Student: The target is the DUF309 domain-containing protein from Sulfurospirillum: MKKNIEEFSTLLVKDEFVEAHEVLEDLWREWKNTPIKRDESFILKGLINGATALALDKLKREEASKQVWATFLKYEPLIETITSQYTPLYKKAQKLLHVKVANTKIKS

The starting nanobody is: EVQLVESGGGLVQAGGSLRLSCAASGSIAGFQIVGWYRQAPGKQRVVVASIFNDGSTKYSNSVKGRFTISRDNAKNTVYLQMNSLKPEDTAVYYCWLFSSREGAYWGQGTQVTVSS

Tutor: The structures and the effects at their interfaces are all computed rather than measured.

Student: Numbering each chain sequentially, what does Phe98Glu do in the binder's CDR3?

Tutor: It is predicted to impair binding severely. Phe98 rests against the target's Asp39, Phe42, Tyr75 and Leu78, whereas the variant has no reliable placement. Glutamate probably suits this mostly hydrophobic patch badly, and could repel Asp39.

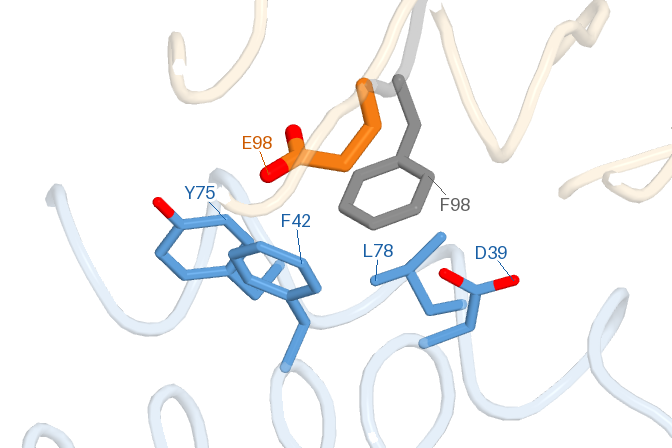
Phe98Glu beside target Asp39, Phe42, Tyr75 and Leu78, with the old side chain gray, the new one orange and target residues blue. Throughout, dashed lines are the polar contacts of just the one model drawn; the discussion ignores those that don't recur across predictions.

Student: What about Gly103Asp, in the same loop?

Tutor: This variant is a better predicted binder and becomes the running best. Glycine only grazes the target's Tyr75. Aspartate hydrogen-bonds to it and lies against the target's Lys74, forming a salt bridge, so the gain likely comes from supplying both with a polar partner.

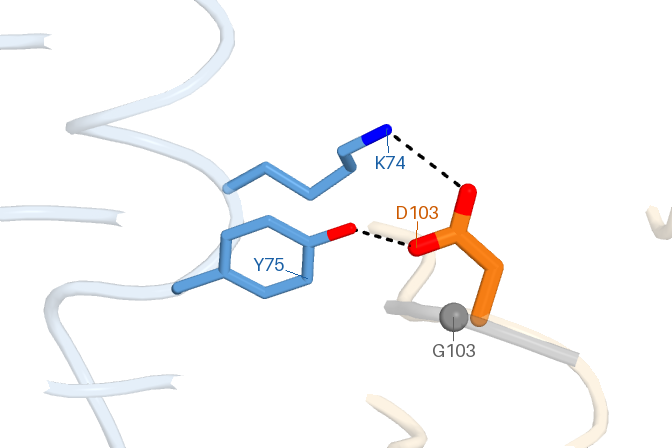
Gly103Asp with target Lys74 and Tyr75.

Student: And Ser100Glu, also in CDR3?

Tutor: Expect a large reduction in affinity. Ser100 fits against the target's Arg38 and Phe42, hydrogen-bonding to Asp39 and, through its own backbone, to Arg38. With glutamate, the complex cannot be modelled confidently. Its extra length and a charge near Asp39 may outweigh any attraction to Arg38.

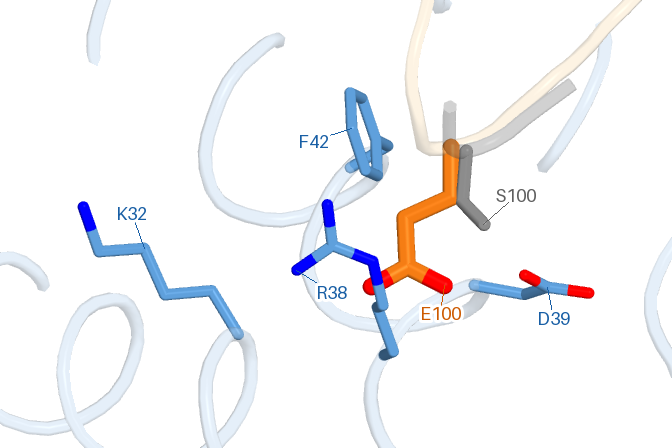
Ser100Glu overlaid on the earlier pose, with target Lys32, Arg38, Asp39 and Phe42.

Student: How does a positive charge fare, with Phe98Arg?

Tutor: It makes a far poorer predicted binder, with no dependable pose. Arginine could in principle pair with the target's Asp39, but it presumably cannot replace the ring's nonpolar packing against Phe42 and Leu78.

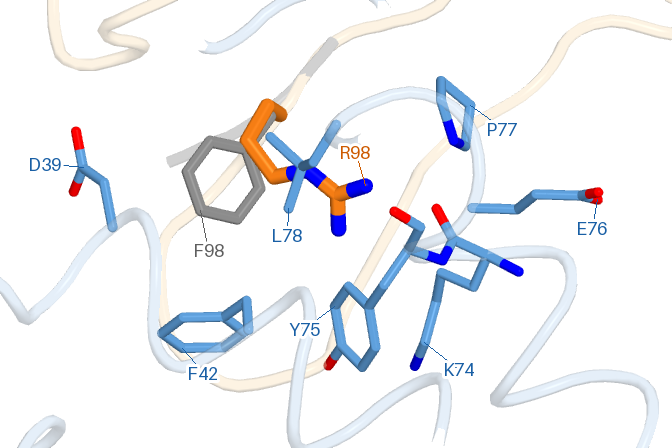
Phe98Arg overlaid on the earlier pose, with target residues including Asp39, Phe42, Tyr75 and Leu78.

Student: What happens with Gln32Asn in CDR1?

Tutor: The swap is predicted to improve binding and joins Asp103 in the running best. Both amides hydrogen-bond to the target's Asp39. Meanwhile, binder Ser100 loses its backbone bond to Arg38, and Asp103 its packing against Lys74. The shorter side chain may be cheaper to hold still, but the contacts don't explain the gain.

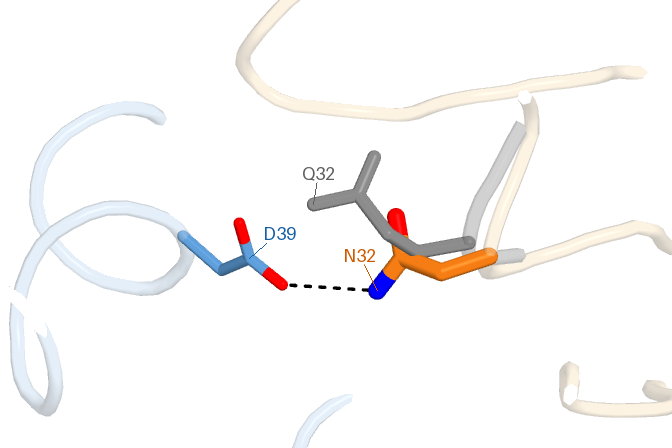
Gln32Asn with target Asp39.

Student: What does Ser100Gly do?

Tutor: It is expected to reduce affinity sharply. Serine sits against the target's Arg38 and Phe42, while glycine only brushes those residues and Asp39. Removing the side chain probably leaves a gap and may loosen the loop.

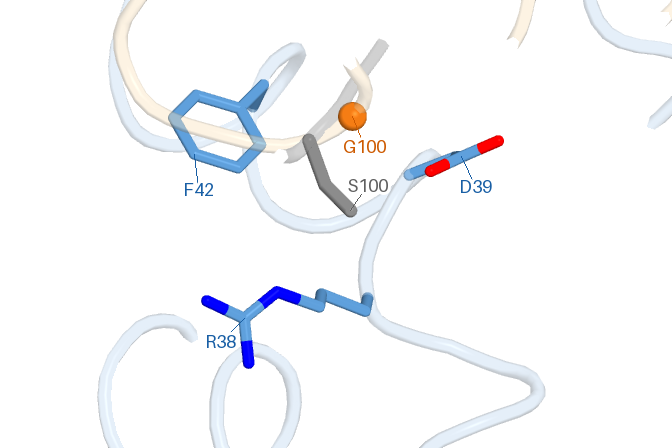
Ser100Gly with target Arg38, Asp39 and Phe42.

Student: Back in CDR1, how about Asn32Trp?

Tutor: That is a poorer predicted binder. Tryptophan leans on the target's Asp39 and Ile82 but gives up the hydrogen bond to Asp39. Binder Ser100 gains a bond to Asp39, and Lys58 switches from the target's Glu80 backbone to Thr83. Bulk seems an inadequate substitute for a polar partner at position 32.

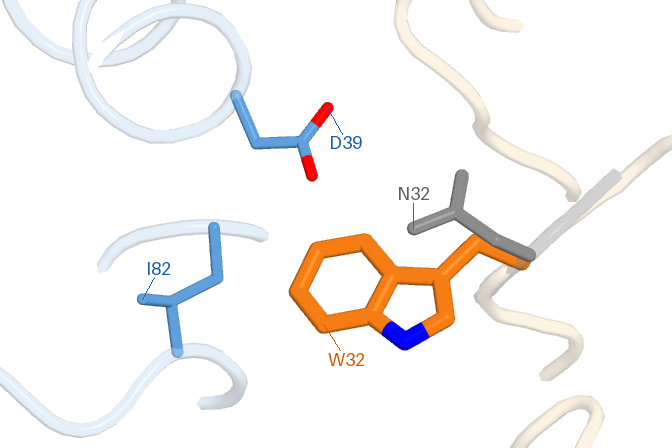
Asn32Trp with target Asp39 and Ile82.

Student: And Lys58His in CDR2?

Tutor: Predicted binding stays about the same, so the running best keeps lysine. Lys58 hydrogen-bonds to the backbone of the target's Glu80, while histidine makes no lasting contact. Binder Phe52 also comes away from the target's Thr81. Neither contact appears essential in this design.

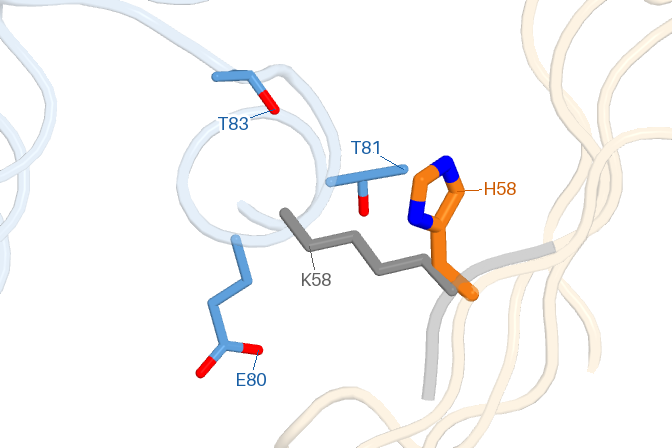
Lys58His with target Glu80, Thr81 and Thr83.

Student: What comes of Asn32Lys?

Tutor: Expected affinity is essentially unchanged, and asparagine stays. The hydrogen bond to the target's Asp39 becomes a salt bridge, and binder Lys58 again moves from Glu80 to Thr83. The cost of shedding water and restraining a long side chain may cancel the added attraction.

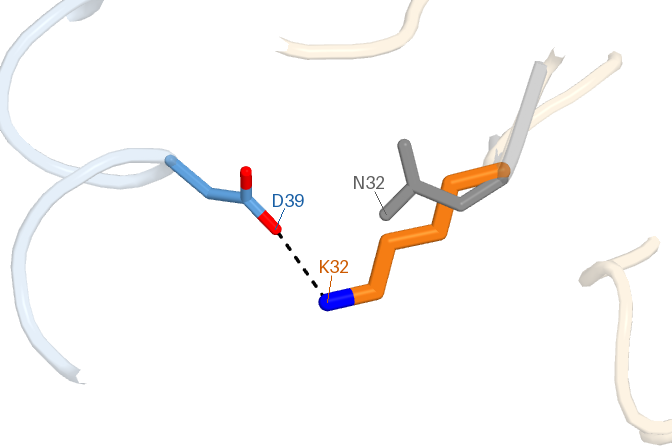
Asn32Lys with target Asp39.

Student: Next door in CDR1, what about Ile33Met?

Tutor: It is expected to enhance affinity, and the running best now carries Met33, Asn32 and Asp103. Methionine keeps isoleucine's contacts with the target's Thr81 and Ile82 and also reaches Asp39. In the framework, binder Arg45 now rests against the target's Leu73, hydrogen-bonds to its backbone and forms a salt bridge with Glu76. The longer, more flexible side chain may let the whole nanobody settle better.

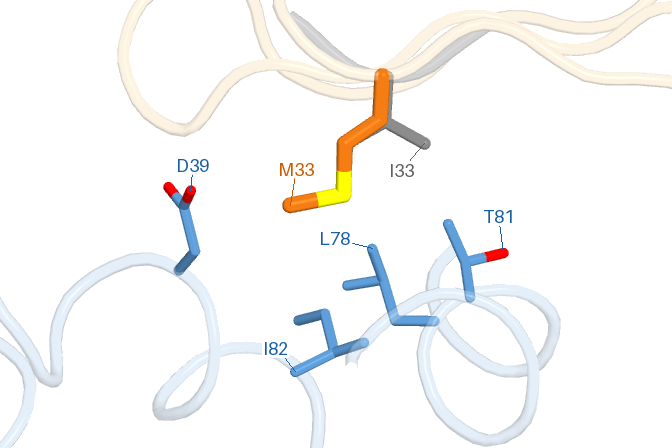
Ile33Met with target Asp39, Leu78, Thr81 and Ile82.

Student: How does a larger ring do, with Phe98Trp?

Tutor: The result is a much poorer predicted binder. Tryptophan still contacts the target's Phe42, Tyr75 and Leu78, but no longer Asp39. Binder Arg45 loses its Leu73 packing and Glu76 salt bridge, while Tyr37 and Trp106 gain contacts with the target's Pro77 and Val47 loses its own. The extra bulk may shift the nanobody out of position.

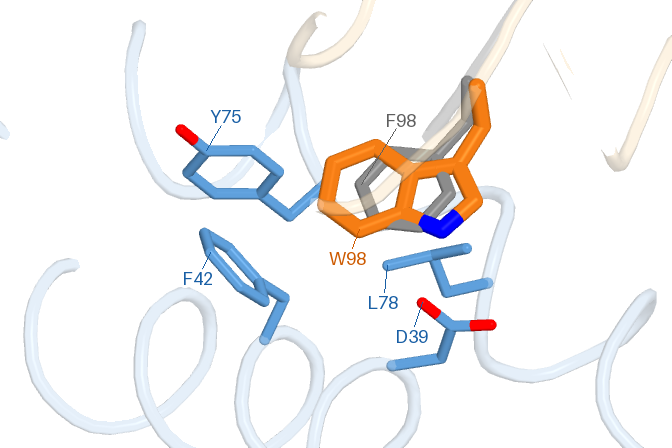
Phe98Trp with target Asp39, Phe42, Tyr75 and Leu78.

Student: What does Ser100Gly do with Met33 in place?

Tutor: Again, it is predicted to impair binding greatly. Glycine's backbone hydrogen-bonds to the target's Arg38, but serine's packing against Arg38 and Phe42 and its bond to Asp39 disappear. Binder Arg45 also lets go of Leu73 and Glu76. The same outcome in both backgrounds suggests that the serine side chain matters.

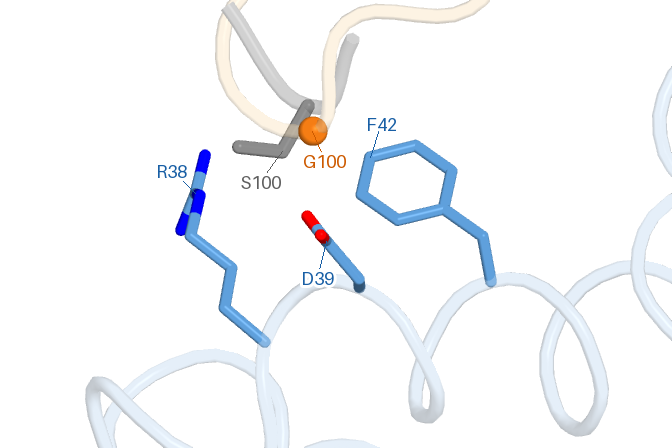
Ser100Gly with target Arg38, Asp39 and Phe42.

Student: And Phe98Ile?

Tutor: Predicted binding is heavily impaired, and the pose becomes uncertain. Isoleucine is hydrophobic, but its short, branched shape probably cannot span the target's Asp39, Phe42, Tyr75 and Leu78 as the flat ring does. Taken with tryptophan, this suggests that shape and size matter as well as hydrophobicity.

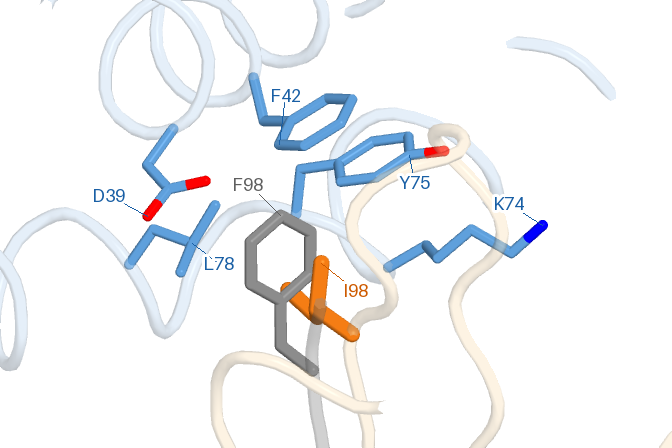
Phe98Ile with target Asp39, Phe42, Lys74, Tyr75 and Leu78.

Student: At the base of CDR3, what about Trp96Glu?

Tutor: It is expected to reduce affinity drastically. Trp96 covers the target's Pro77, Leu78 and Thr81, and no trustworthy pose emerges with glutamate. A smaller, charged side chain likely leaves this largely nonpolar stretch of helix poorly covered.

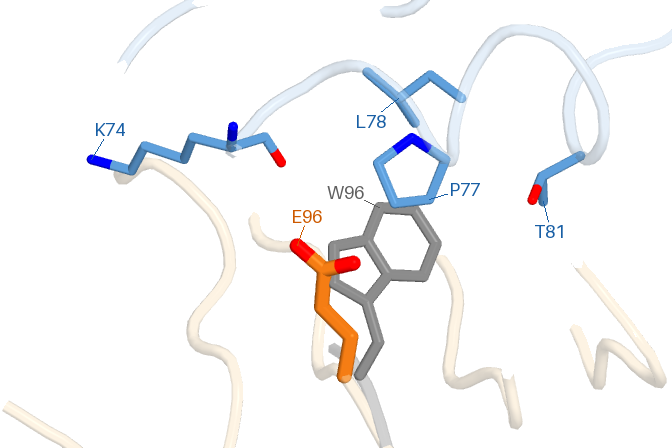
Trp96Glu overlaid on the earlier pose, with target Lys74, Pro77, Leu78 and Thr81.

Student: What is the effect of Ser50Gly in CDR2?

Tutor: It gives a poorer predicted binder. Serine has only a glancing contact with the target's Thr81, and glycine has nothing persistent. Binder Arg45 loses Leu73 and Glu76, while Trp96 and Trp106 gain hydrogen bonds to the target's backbone. The small local change hardly explains the outcome, so serine may help indirectly by steadying the binding face.

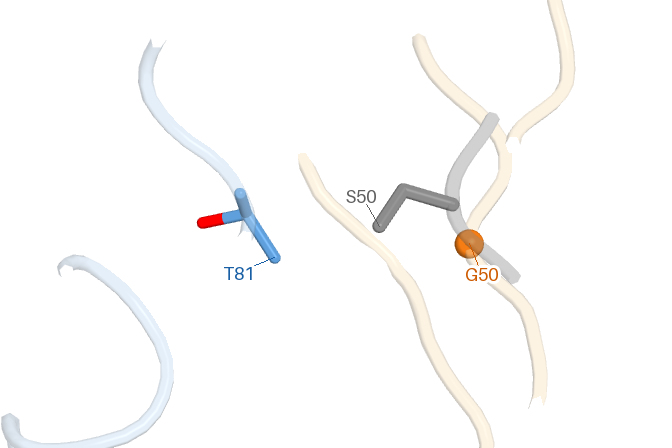
Ser50Gly with target Thr81.

Student: And Asp103Leu in CDR3?

Tutor: This swap is predicted to impair binding substantially. Leucine lies against the target's Lys74 but can make neither aspartate's salt bridge to it nor the hydrogen bond to Tyr75. Binder Met33, Lys58 and Ser100 also lose contacts. Together with the glycine comparison, this suggests that the position rewards polar pairing more than filled space.

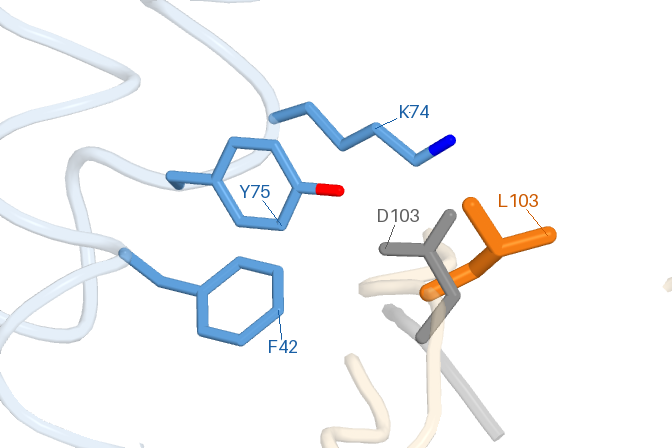
Asp103Leu with target Phe42, Lys74 and Tyr75.

Student: What about its neighbor, with Ala104Arg?

Tutor: A far poorer predicted binder results, without a credible placement on the target. Alanine's methyl group tucks against the target's Lys74 and Tyr75. Arginine probably crowds that spot and brings positive charge close to Lys74.

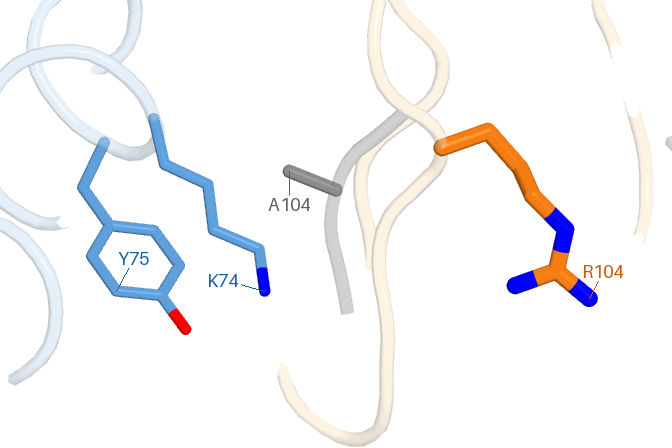
Ala104Arg overlaid on the earlier pose, with target Lys74 and Tyr75.

Student: How does Ser100Arg fare?

Tutor: It is expected to reduce affinity, though less than glycine or glutamate. Arginine retains the packing against the target's Arg38 and Phe42, but loses the bond to Asp39 and puts like charge beside Arg38. Binder Arg45 loses Leu73 and Glu76, and new contacts from Met33, Trp96 and Trp106 apparently don't compensate. A small, neutral hydrogen-bonding group seems best between these opposite target charges.

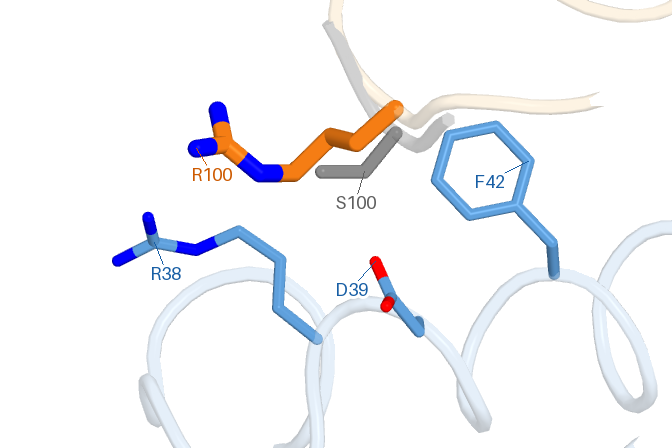
Ser100Arg with target Arg38, Asp39 and Phe42.

Student: And Trp96Met?

Tutor: Predicted binding is badly impaired. Where tryptophan covers the target's Pro77, Leu78 and Thr81, methionine only skims Leu78. Binder Met33 loses Thr81 and Arg45 loses Leu73, although Val47, Ser100 and Trp106 gain some packing. Since both charged and nonpolar replacements fare poorly, the broad ring is probably what counts.

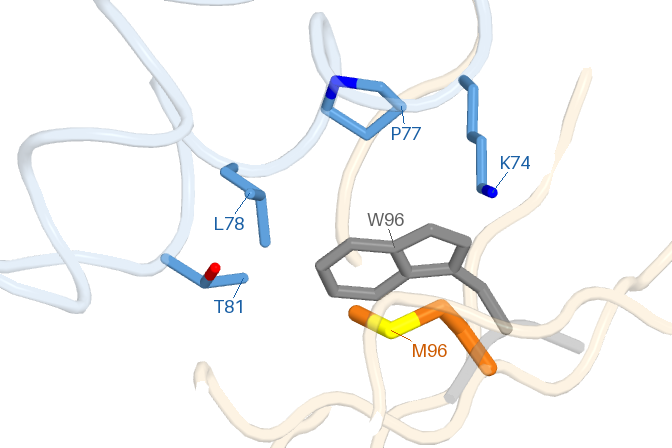
Trp96Met with target Lys74, Pro77, Leu78 and Thr81.

Student: Which design is best overall?

Tutor: The one combining Gly103Asp, Gln32Asn and Ile33Met. It is a far better predicted binder than the start, with a confidently modelled interface.

Its sequence is: EVQLVESGGGLVQAGGSLRLSCAASGSIAGFNMVGWYRQAPGKQRVVVASIFNDGSTKYSNSVKGRFTISRDNAKNTVYLQMNSLKPEDTAVYYCWLFSSREDAYWGQGTQVTVSS

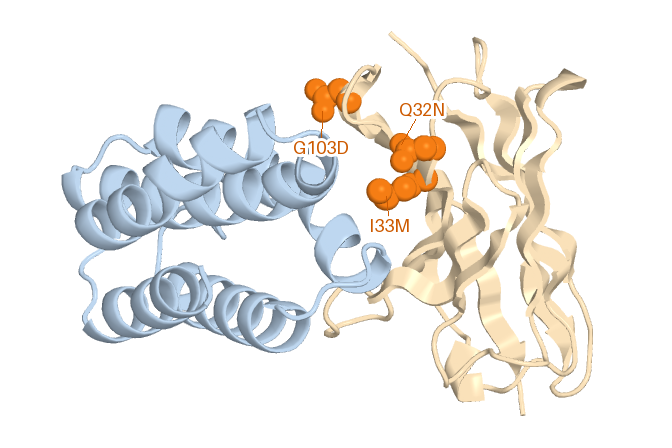
The whole final complex, with the target pale blue, the binder pale orange and side chains that differ from the start as orange spheres.

Student: So what does this target want from a binder?

Tutor: The predictions favor two aromatic anchors in CDR3: Phe98 against the target's Phe42, Tyr75 and Leu78, and Trp96 across Pro77, Leu78 and Thr81. Around them, they favor small, neutral Ser100 by the target's Arg38 and Asp39, with acidic Asp103 and compact Ala104 facing Lys74 and Tyr75.

In CDR1, they favor a short amide or a lysine at 32 to pair with the target's Asp39, and flexible, nonpolar Met33 over Thr81 and Ile82. Framework Arg45 and Val47 extend the modelled interface along the target's helix from Leu73 to Glu80, though neither is tested by a swap. Binder position 58 tolerates histidine.

The predictions argue against charging or reshaping either aromatic anchor, placing long charged side chains at binder positions 100 or 104, trading the polar partners at 32 or 103 for hydrophobic bulk, and trimming Ser50 or Ser100 to glycine.